Antibody Fv design against a HemN C-terminal domain

The binder covers a mostly helical surface of a HemN C-terminal domain-containing protein from Chloroflexota, where exposed leucines lie among charged side chains. All structures here are computed, and effects on binding are inferred from those models rather than measured.

Target: MNEKIGPELQLSETVILGLRLSEGIEAVEIQRRFGIDLLRQYRQQVAEAVSLGLLECAGSRIRLTRKGRLLGNEVFWRFLPE

Starting Fv: VH: QVQLQQSGAELVKPGASVKLSCKASGYSYTSLFAYWVKQRPGQGLEWIGEIFIRYGYTNFNEKFKSKATLTVDKSSSTAYMQLSSLTSEDSAVYYCTRFSKRAYWGQGTLVTVSA VL: DIQMTQSPASLSVSVGETVTITCRASENIYNNVAWYQQKQGKSPQLLVYAADNLEDGVPSRFSGSGSGTQYSLKINSLQSEDFGSYYCQHQSAETLTFGGGTKLEIK

Here is the predicted structure of the unmutated complex.
């Protein structure tokens, strides 16, 4: 299907799918694929999720904590466009 | 608002397959996930599996991994579940749900497996 | 995976009584519990989300509570329209789990 999808929605879906995987997402890979600095684009969302114990960052890699996995949707909604 | 319309009741013979559909409306884009739930008469709700609509990735309750196949037609915003090698244990109502910021439930599809 | 153990399996009560249904998770699920009501022949309907948040349009006689591994749905002053089945539900990043259900019969 050749549905028109804005870059913001495509990025959101890629982030959400990646976070469902145990290894999470690599911000360097997102920069390479989309030309977007993930940690700048989602700076507030990532900072809030980390402060709540839902995400952890190791260098440029972002992944769900155990708590984040058990709250999955609470994390994922933060990355959906308005 | 998301609305989910499921296909009609099915009466099928043991050993056959059936393909159930669930059409979403109310969005300009595909919902992230479509979920399927089984309920036998007098029993509780069982999660069958999910499909990430845009990319087609599936994740199943292990119990249903060999029984159910999930697909999606993005152009019509319709999710499908095929149930194979039907037995009387597969006689149930099957619900679809779609997940965005809220969960939405279809009306259910009754499948009756009868010799 | 998370297991949700719901009790009781069935309950027979009179209109006006107070009912409590419980659900135990196999580990701390951080209040990520929803409660559903299912009337015969109908789809499940959301009552409570995130352990204690009442869904819009749900009567205030319903309330949820709990933390950690223990969660409850309470129905104060039961009405005849409250009969049916009730389910707790947890949704992680990977799985969707329902409790075994509670059939509420009006005496």
């Amino acid at each position: 299907m050749n549905e028109k999808i804005g870059p913001e929605l495509q990025l959101s879906e890629t982030v959400i799918l990646g976070l469902r995987l145990s290894e999470g997402i690599e911000a360097v890979e997102i920069q390479r694929r989309f030309g977007i600095d993930l940690l700048r684009q989602y700076r507030q969302q990532v900072a809030e999720a980390v402060s709540l114990g839902l995400l952890e960052c190791a260098g440029s890699r972002i992944r769900l904590t155990r708590k984040g996995r058990l709250l999955g949707n609470e994390v994922f909604w933060r990355f959906l466009p308005e | 608002q998301v609305q989910l319309q499921q296909s009609g009741a099915e009466l099928v013979k043991p050993g056959a397959s059936v393909k159930l559909s669930c059409k979403a409306s109310g969005y300009s884009y595909t919902s992230l996930f479509a979920y399927w739930v089984k309920q036998r008469p007098g029993q509780g709700l069982e999660w069958i599996g999910e499909i990430f609509i845009r990319y087609g990735y599936t994740n199943f309750n292990e119990k249903f991994k060999s029984k159910a196949t999930l697909t999606v037609d993005k152009s019509s915003s319709t999710a499908y579940m095929q149930l194979s090698s039907l037995t009387s244990e597969d006689s149930a109502v099957y619900y679809c749900t779609r997940f965005s910021k809220r969960a939405y439930w279809g009306q259910g599809t009754l499948v009756t497996v009868s010799a | 995976d998370i297991q949700m153990t719901q009790s009781p399996a069935s309950l027979s009560v009179s209109v006006g009584e107070t009912v409590t249904i419980t659900c135990r998770a196999s580990e701390n699920i951080y209040n990520n519990v929803a409660w559903y009501q299912q009337k015969q022949g109908k789809s499940p309907q959301l009552l409570v989300y995130a352990a204690d948040n009442l869904e819009d349009g749900v009567p205030s006689r319903f309330s949820g509570s709990g933390s950690g591994t223990q969660y409850s749905l309470k129905i104060n002053s039961l009405q005849s329209e409250d009969f049916g089945s009730y389910y707790c539900q947890h949704q992680s990043a990977e799985t969707l789990t329902f409790g075994g259900g509670t059939k509420l019969e009006i005496k």

Binder residues carry HC or LC for heavy or light chain, and unprefixed residues belong to the target. Numbering is sequential along each chain and follows no antibody scheme. Initially, the heavy chain covers the stretch from L9 to R20, and the light chain mainly R66 to F76. Each candidate is built on and compared with the reference, the best design so far.

1. HC Y57R + LC N32M replaces a tyrosine resting on L17 and an asparagine that contacts L71 and hydrogen-bonds to the L70 backbone. Once this candidate is considered, binding is expected to fall sharply relative to the reference. No reliable complex emerges. Methionine cannot reproduce the amide's hydrogen bond, and arginine brings charge to a leucine, so either could be responsible.

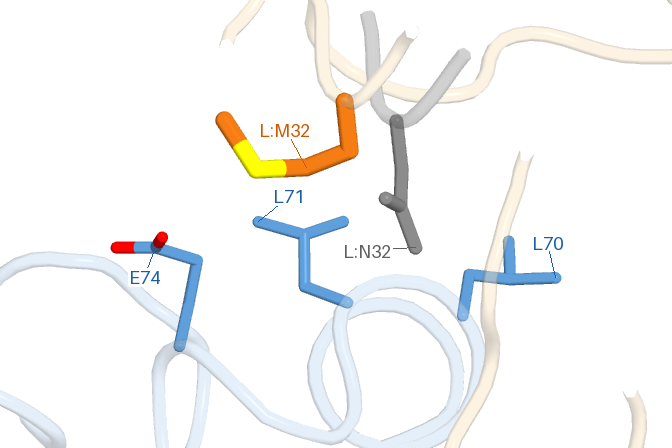
LC N32M is shown with L70, L71 and E74, with the old side chain in gray, the new one in orange and target residues in blue. Here and below, any dashes link polar atoms that lie close in one sampled model; the description keeps to bonds found in a majority of the models.

2. LC Q91N + LC A93T alters CDR-L3, where the glutamine hydrogen-bonds to N73. The alanine lies against R69 and F76, and its backbone bonds to R20 and R69. Following these mutations, the binder is predicted to hold the target less tightly. Threonine keeps those contacts and adds G72, but LC N91 only grazes N73. The shorter amide's lost bond is the likelier cost.

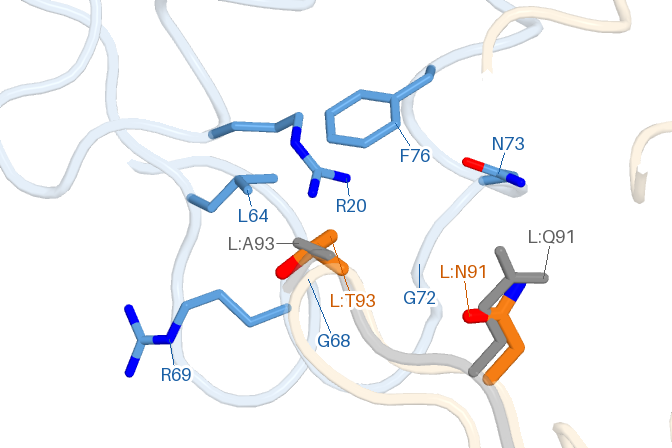
LC Q91N + LC A93T is shown with R20, R69, G72, N73 and F76.

3. LC Q91D + LC E94P changes the same glutamine and the glutamate that forms a salt bridge with R69. Modeling the pair suggests poorer binding. Neither new residue makes a firm contact, and LC A93 loses its bond to R20 and its packing on R69. New heavy-chain hydrogen bonds to E13 and P81 apparently cannot compensate for a loosened CDR-L3.

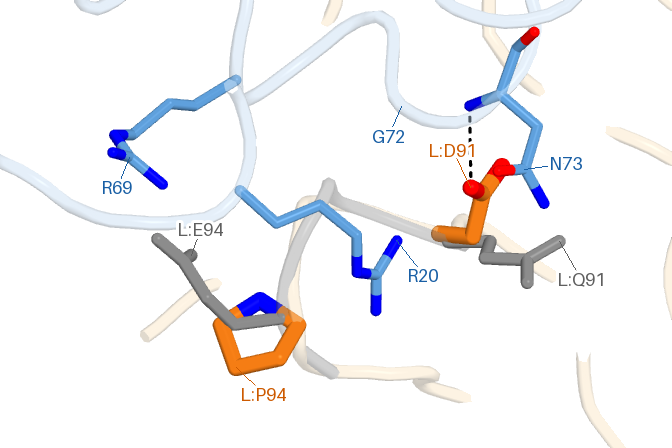
LC Q91D + LC E94P is shown with R20, R69, G72 and N73.

4. HC F99Y + HC S100G + LC Y30D + LC E94D changes two CDR-H3 residues that graze N73 and W77 respectively, a tyrosine spanning K67, L70 and L71, and the partner of R69. Modeled together, they appear to impair binding. HC Y99 gains a hydrogen bond to N73, HC G100 has no stable contact, and LC D94 preserves the salt bridge. LC D30 reaches only L71, so the lost ring coverage is a plausible cause.

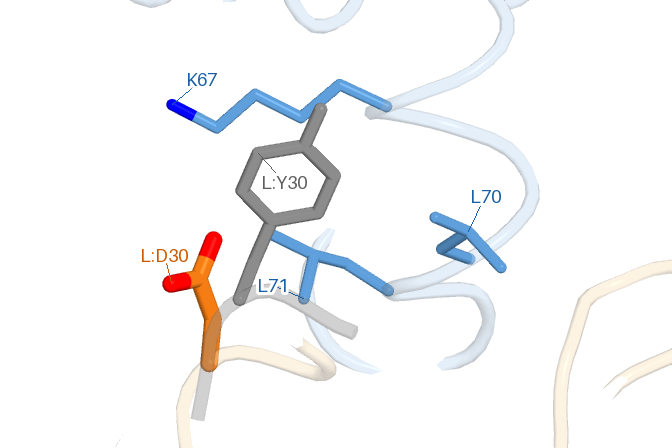
LC Y30D is shown with K67, L70 and L71.

5. LC Y30M + LC S92Y replaces that tyrosine and a serine that brushes R69 and L70. For this candidate, binding is expected to drop far below the reference. The model finds no dependable placement. Methionine may cover the leucines less well than a ring, or the new tyrosine may crowd CDR-L3.

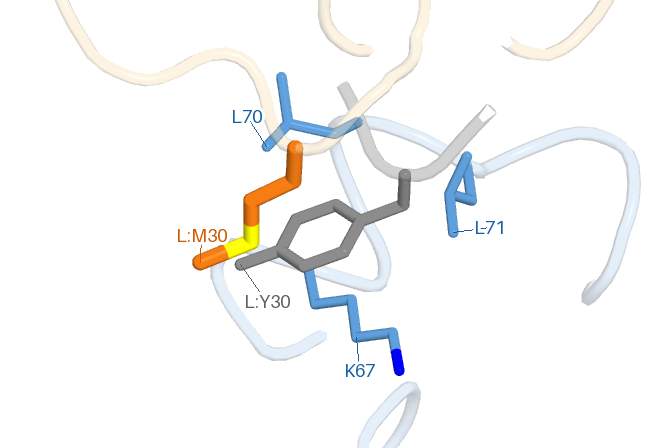
LC Y30M is shown with K67, L70 and L71.

6. HC R54T + LC S92W changes the same serine and an arginine that lies along I5 and forms a salt bridge with E13. With these mutations, the binder is predicted to bind much less tightly. Its position is again uncertain. A second aromatic at LC 92 strengthens the suspicion of crowding, although losing the charge pair could also explain the result.

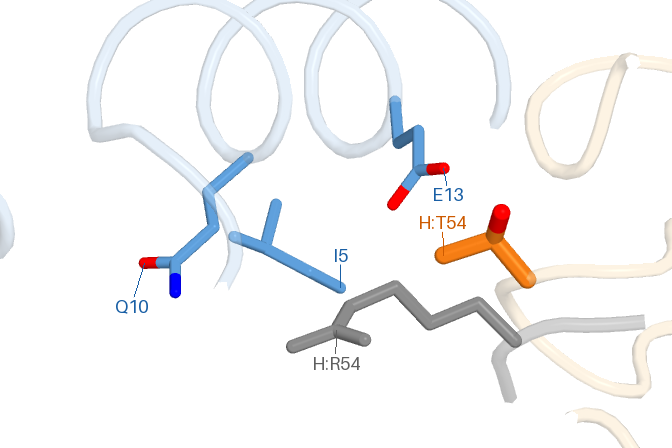
HC R54T is shown with I5, Q10 and E13, with the variant laid onto the reference pose.

7. HC Y29R + LC A93V replaces a tyrosine touching L9 and the alanine beside R69 and F76. Evaluating the pair suggests better binding, and it becomes the reference. HC R29 keeps L9 and hydrogen-bonds to the E82 backbone. LC V93 retains both backbone bonds and adds L64 and G72, while LC H90 trades packing on L70 for a bond to its backbone. Valine probably fills a small hydrophobic recess better than alanine, though neither mutation is tested alone.

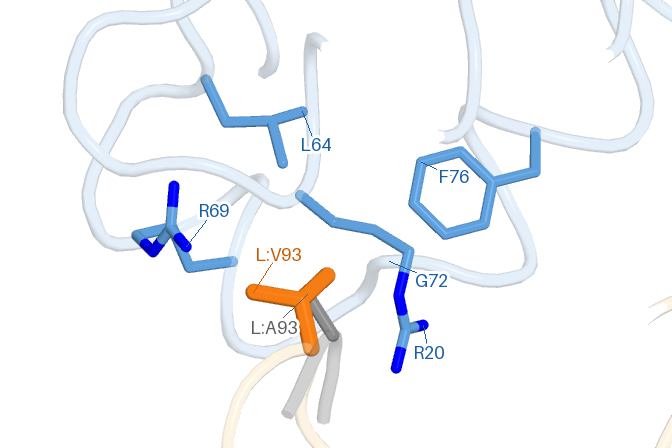
LC A93V is shown with R20, L64, R69, G72 and F76.

8. HC S28T + HC S100N changes one serine with no stable target contact and another that skims W77. In the model, the pair appears to leave binding about the same, so the reference stays. Both new residues remain peripheral. HC R29 loses its bond to E82, which suggests that this bond contributes little.

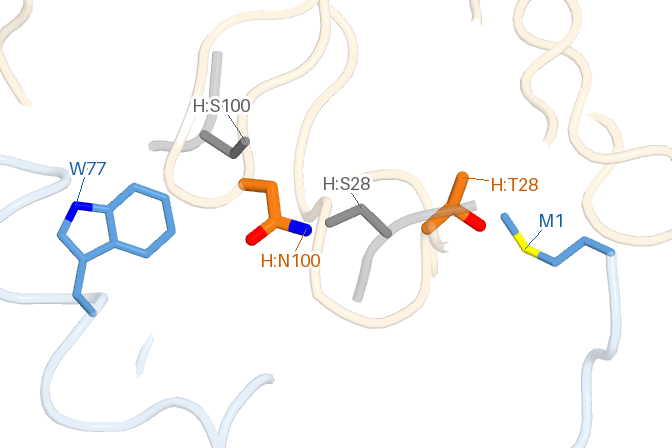
HC S28T + HC S100N is shown with M1 and W77.

9. LC H90V + LC V93W replaces the histidine bonded to the L70 backbone and the valine in the recess. Once both are included, binding is expected to decrease greatly. No credible complex is obtained. Tryptophan is probably too large for a site where the backbones meet, and valine at LC 90 cannot supply the histidine's hydrogen bond.

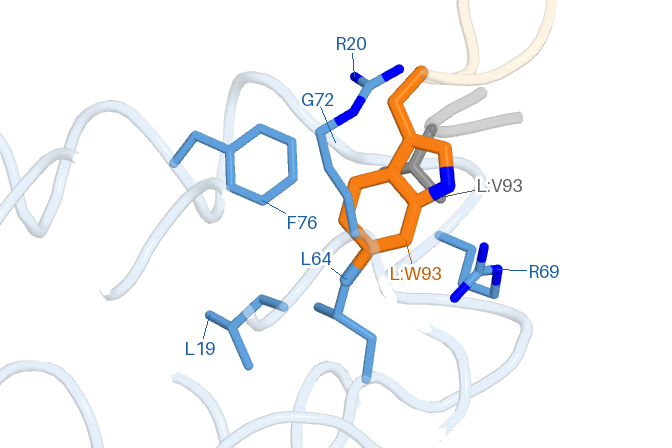
LC V93W is shown with R20, L64, R69, G72 and F76.

10. HC R54P + LC Y30I removes the arginine paired with E13 and the ring across K67, L70 and L71. Following this change, predicted binding is much weaker. Proline touches E13 but gives up the salt bridge and I5, isoleucine misses L71, and LC H90 loses its bond to L70. Weakening both ends of the interface likely outweighs new heavy-chain contacts with E3, T14 and I16.

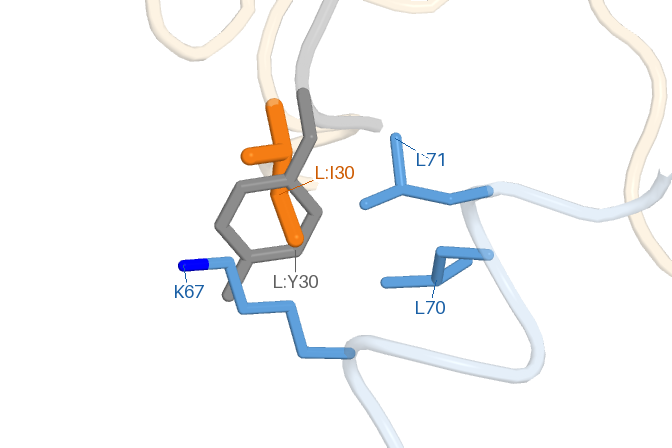
LC Y30I is shown with K67, L70 and L71.

11. HC Y55M + LC E94D changes a tyrosine that only brushes Q10 and E13 in the reference, along with the glutamate paired with R69. The computed result suggests better binding, and this candidate becomes the reference. Methionine settles against E13 and L17, aspartate keeps the salt bridge, and LC H90 packs on L70 again. The flexible methionine may follow the helix better than the ring, although the shorter acid could also help.

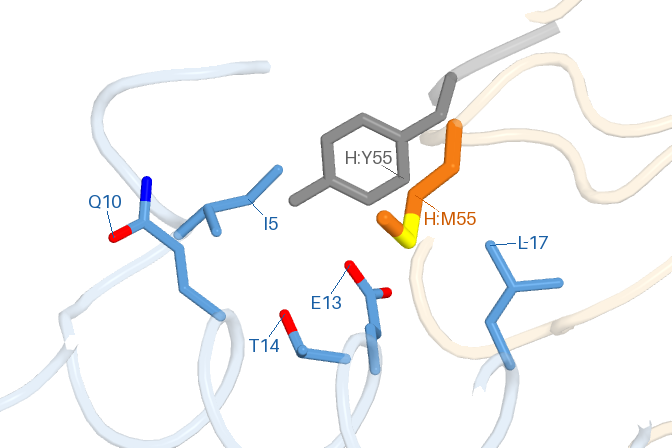
HC Y55M is shown with Q10, E13, T14 and L17.

12. HC F52W + HC R54N + HC Y57P + LC N32Y replaces the phenylalanine on E13 and L17, the arginine on I5 and E13, the tyrosine on L17, and the asparagine bonded to L70. As modeled, the set appears to impair binding. Tryptophan shifts toward I16 and R20, HC N54 offers E13 only a neutral hydrogen bond, and proline hardly reaches L17. LC Y32 contacts L71 and E74 without bonding to L70. The added aromatic surface probably cannot repay these losses.

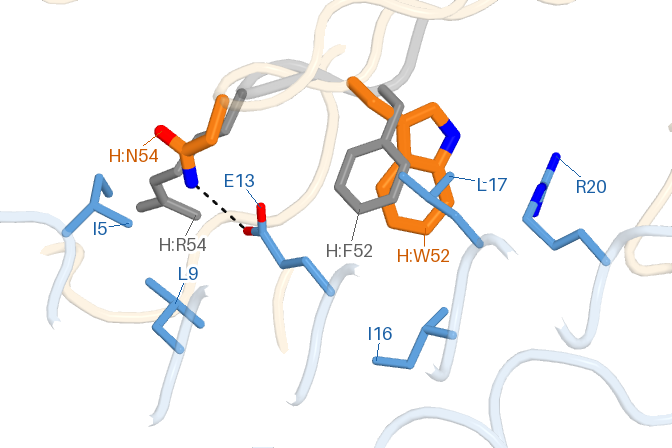
HC F52W + HC R54N is shown with I5, E13, I16, L17 and R20.

13. HC F52V + HC R54S + LC Y30R + LC S92Y changes two residues against E13, the ring over K67, L70 and L71, and a serine now resting on L70. For this candidate, binding is expected to fall steeply. No trustworthy pose remains to explain why. Shortened heavy-chain residues, a positive charge beside K67 and bulk at LC 92 are all possible causes.

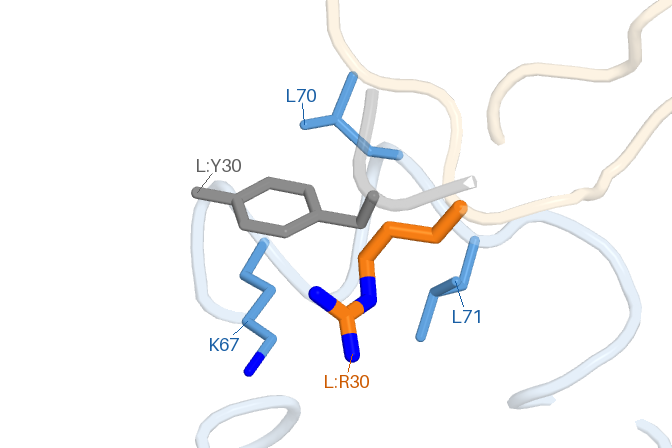
LC Y30R is shown with K67, L70 and L71.

14. HC F33W + HC Y57R + LC N32F + LC V93D replaces the rings on R20 and L17, the amide bonded to L70, and the valine against L64 and F76. After these mutations, the binder is predicted to bind far less tightly. Its placement is unresolved. Burying aspartate in the recess would be costly, but the other mutations may contribute as well.

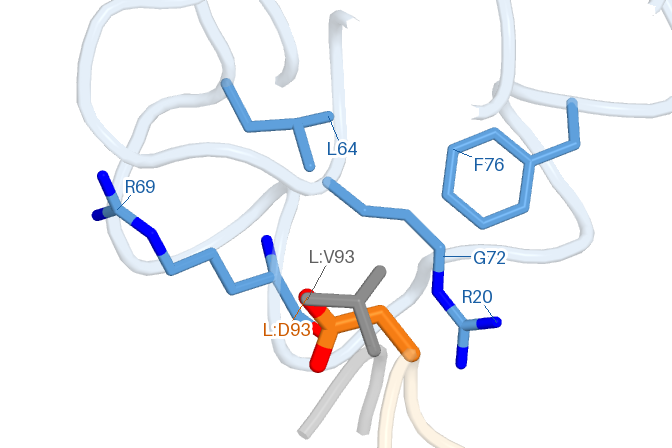
LC V93D is shown with R20, L64, R69, G72 and F76.

15. HC F33L + HC F52M + HC K101R + LC D52S changes the ring on R20, the ring on E13 and L17, a lysine grazing W77, and an aspartate with no stable contact. Modeling suggests better binding, so this becomes the reference. HC L33 only skims R20, HC M52 keeps L17, HC R101 packs on W77, and LC S52 still has no steady contact. HC R54 gains L9, and both HC F99 and LC Q91 engage N73, while LC V93 loses its bond to R20. Smaller side chains may let the heavy chain seat better, and arginine suits a tryptophan face, but their shares cannot be separated.

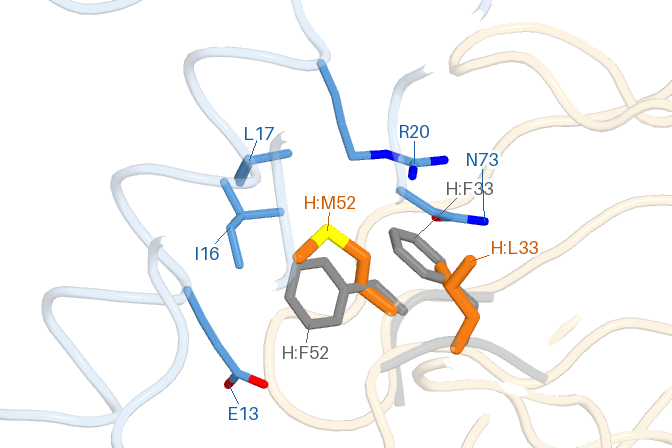
HC F33L + HC F52M is shown with E13, I16, L17, R20 and N73.

Candidate 15 is the best design overall, with a confidently modeled interface and much stronger predicted binding than the start. It carries HC Y29R + HC F33L + HC F52M + HC Y55M + HC K101R + LC D52S + LC A93V + LC E94D.

Final Fv: VH: QVQLQQSGAELVKPGASVKLSCKASGYSRTSLLAYWVKQRPGQGLEWIGEIMIRMGYTNFNEKFKSKATLTVDKSSSTAYMQLSSLTSEDSAVYYCTRFSRRAYWGQGTLVTVSA VL: DIQMTQSPASLSVSVGETVTITCRASENIYNNVAWYQQKQGKSPQLLVYAASNLEDGVPSRFSGSGSGTQYSLKINSLQSEDFGSYYCQHQSVDTLTFGGGTKLEIK

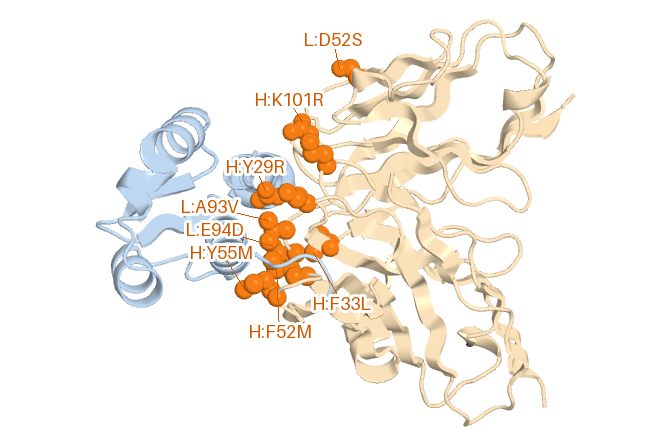
The final complex is shown with the target in pale blue, the binder in pale orange and side chains that differ from the start as orange spheres.

On the light chain, the predictions favor a small hydrophobic residue such as valine at LC 93, fitted among L64, R69, G72 and F76 with its backbone bonded to R69. Around L70 and L71, they favor tyrosine at LC 30, a hydrogen-bonding amide at LC 32, histidine at LC 90 and a small residue at LC 92. Glutamine at LC 91 reaches N73, and acids at LC 27 and LC 94 pair with R66 and R69.

On the heavy chain, they favor arginine at HC 54 for E13, the unchanged glutamate at HC 50 for R20, and arginine at HC 101 against W77. L17 is covered by methionines at HC 52 and HC 55 and tyrosine at HC 57.

The models argue against aromatics at LC 92, bulk or charge at LC 93, shortening LC Q91, and replacing LC Y30, LC N32, HC R54 or HC Y57. Every candidate combines mutations, so these preferences are inferences, firmest where several candidates agree.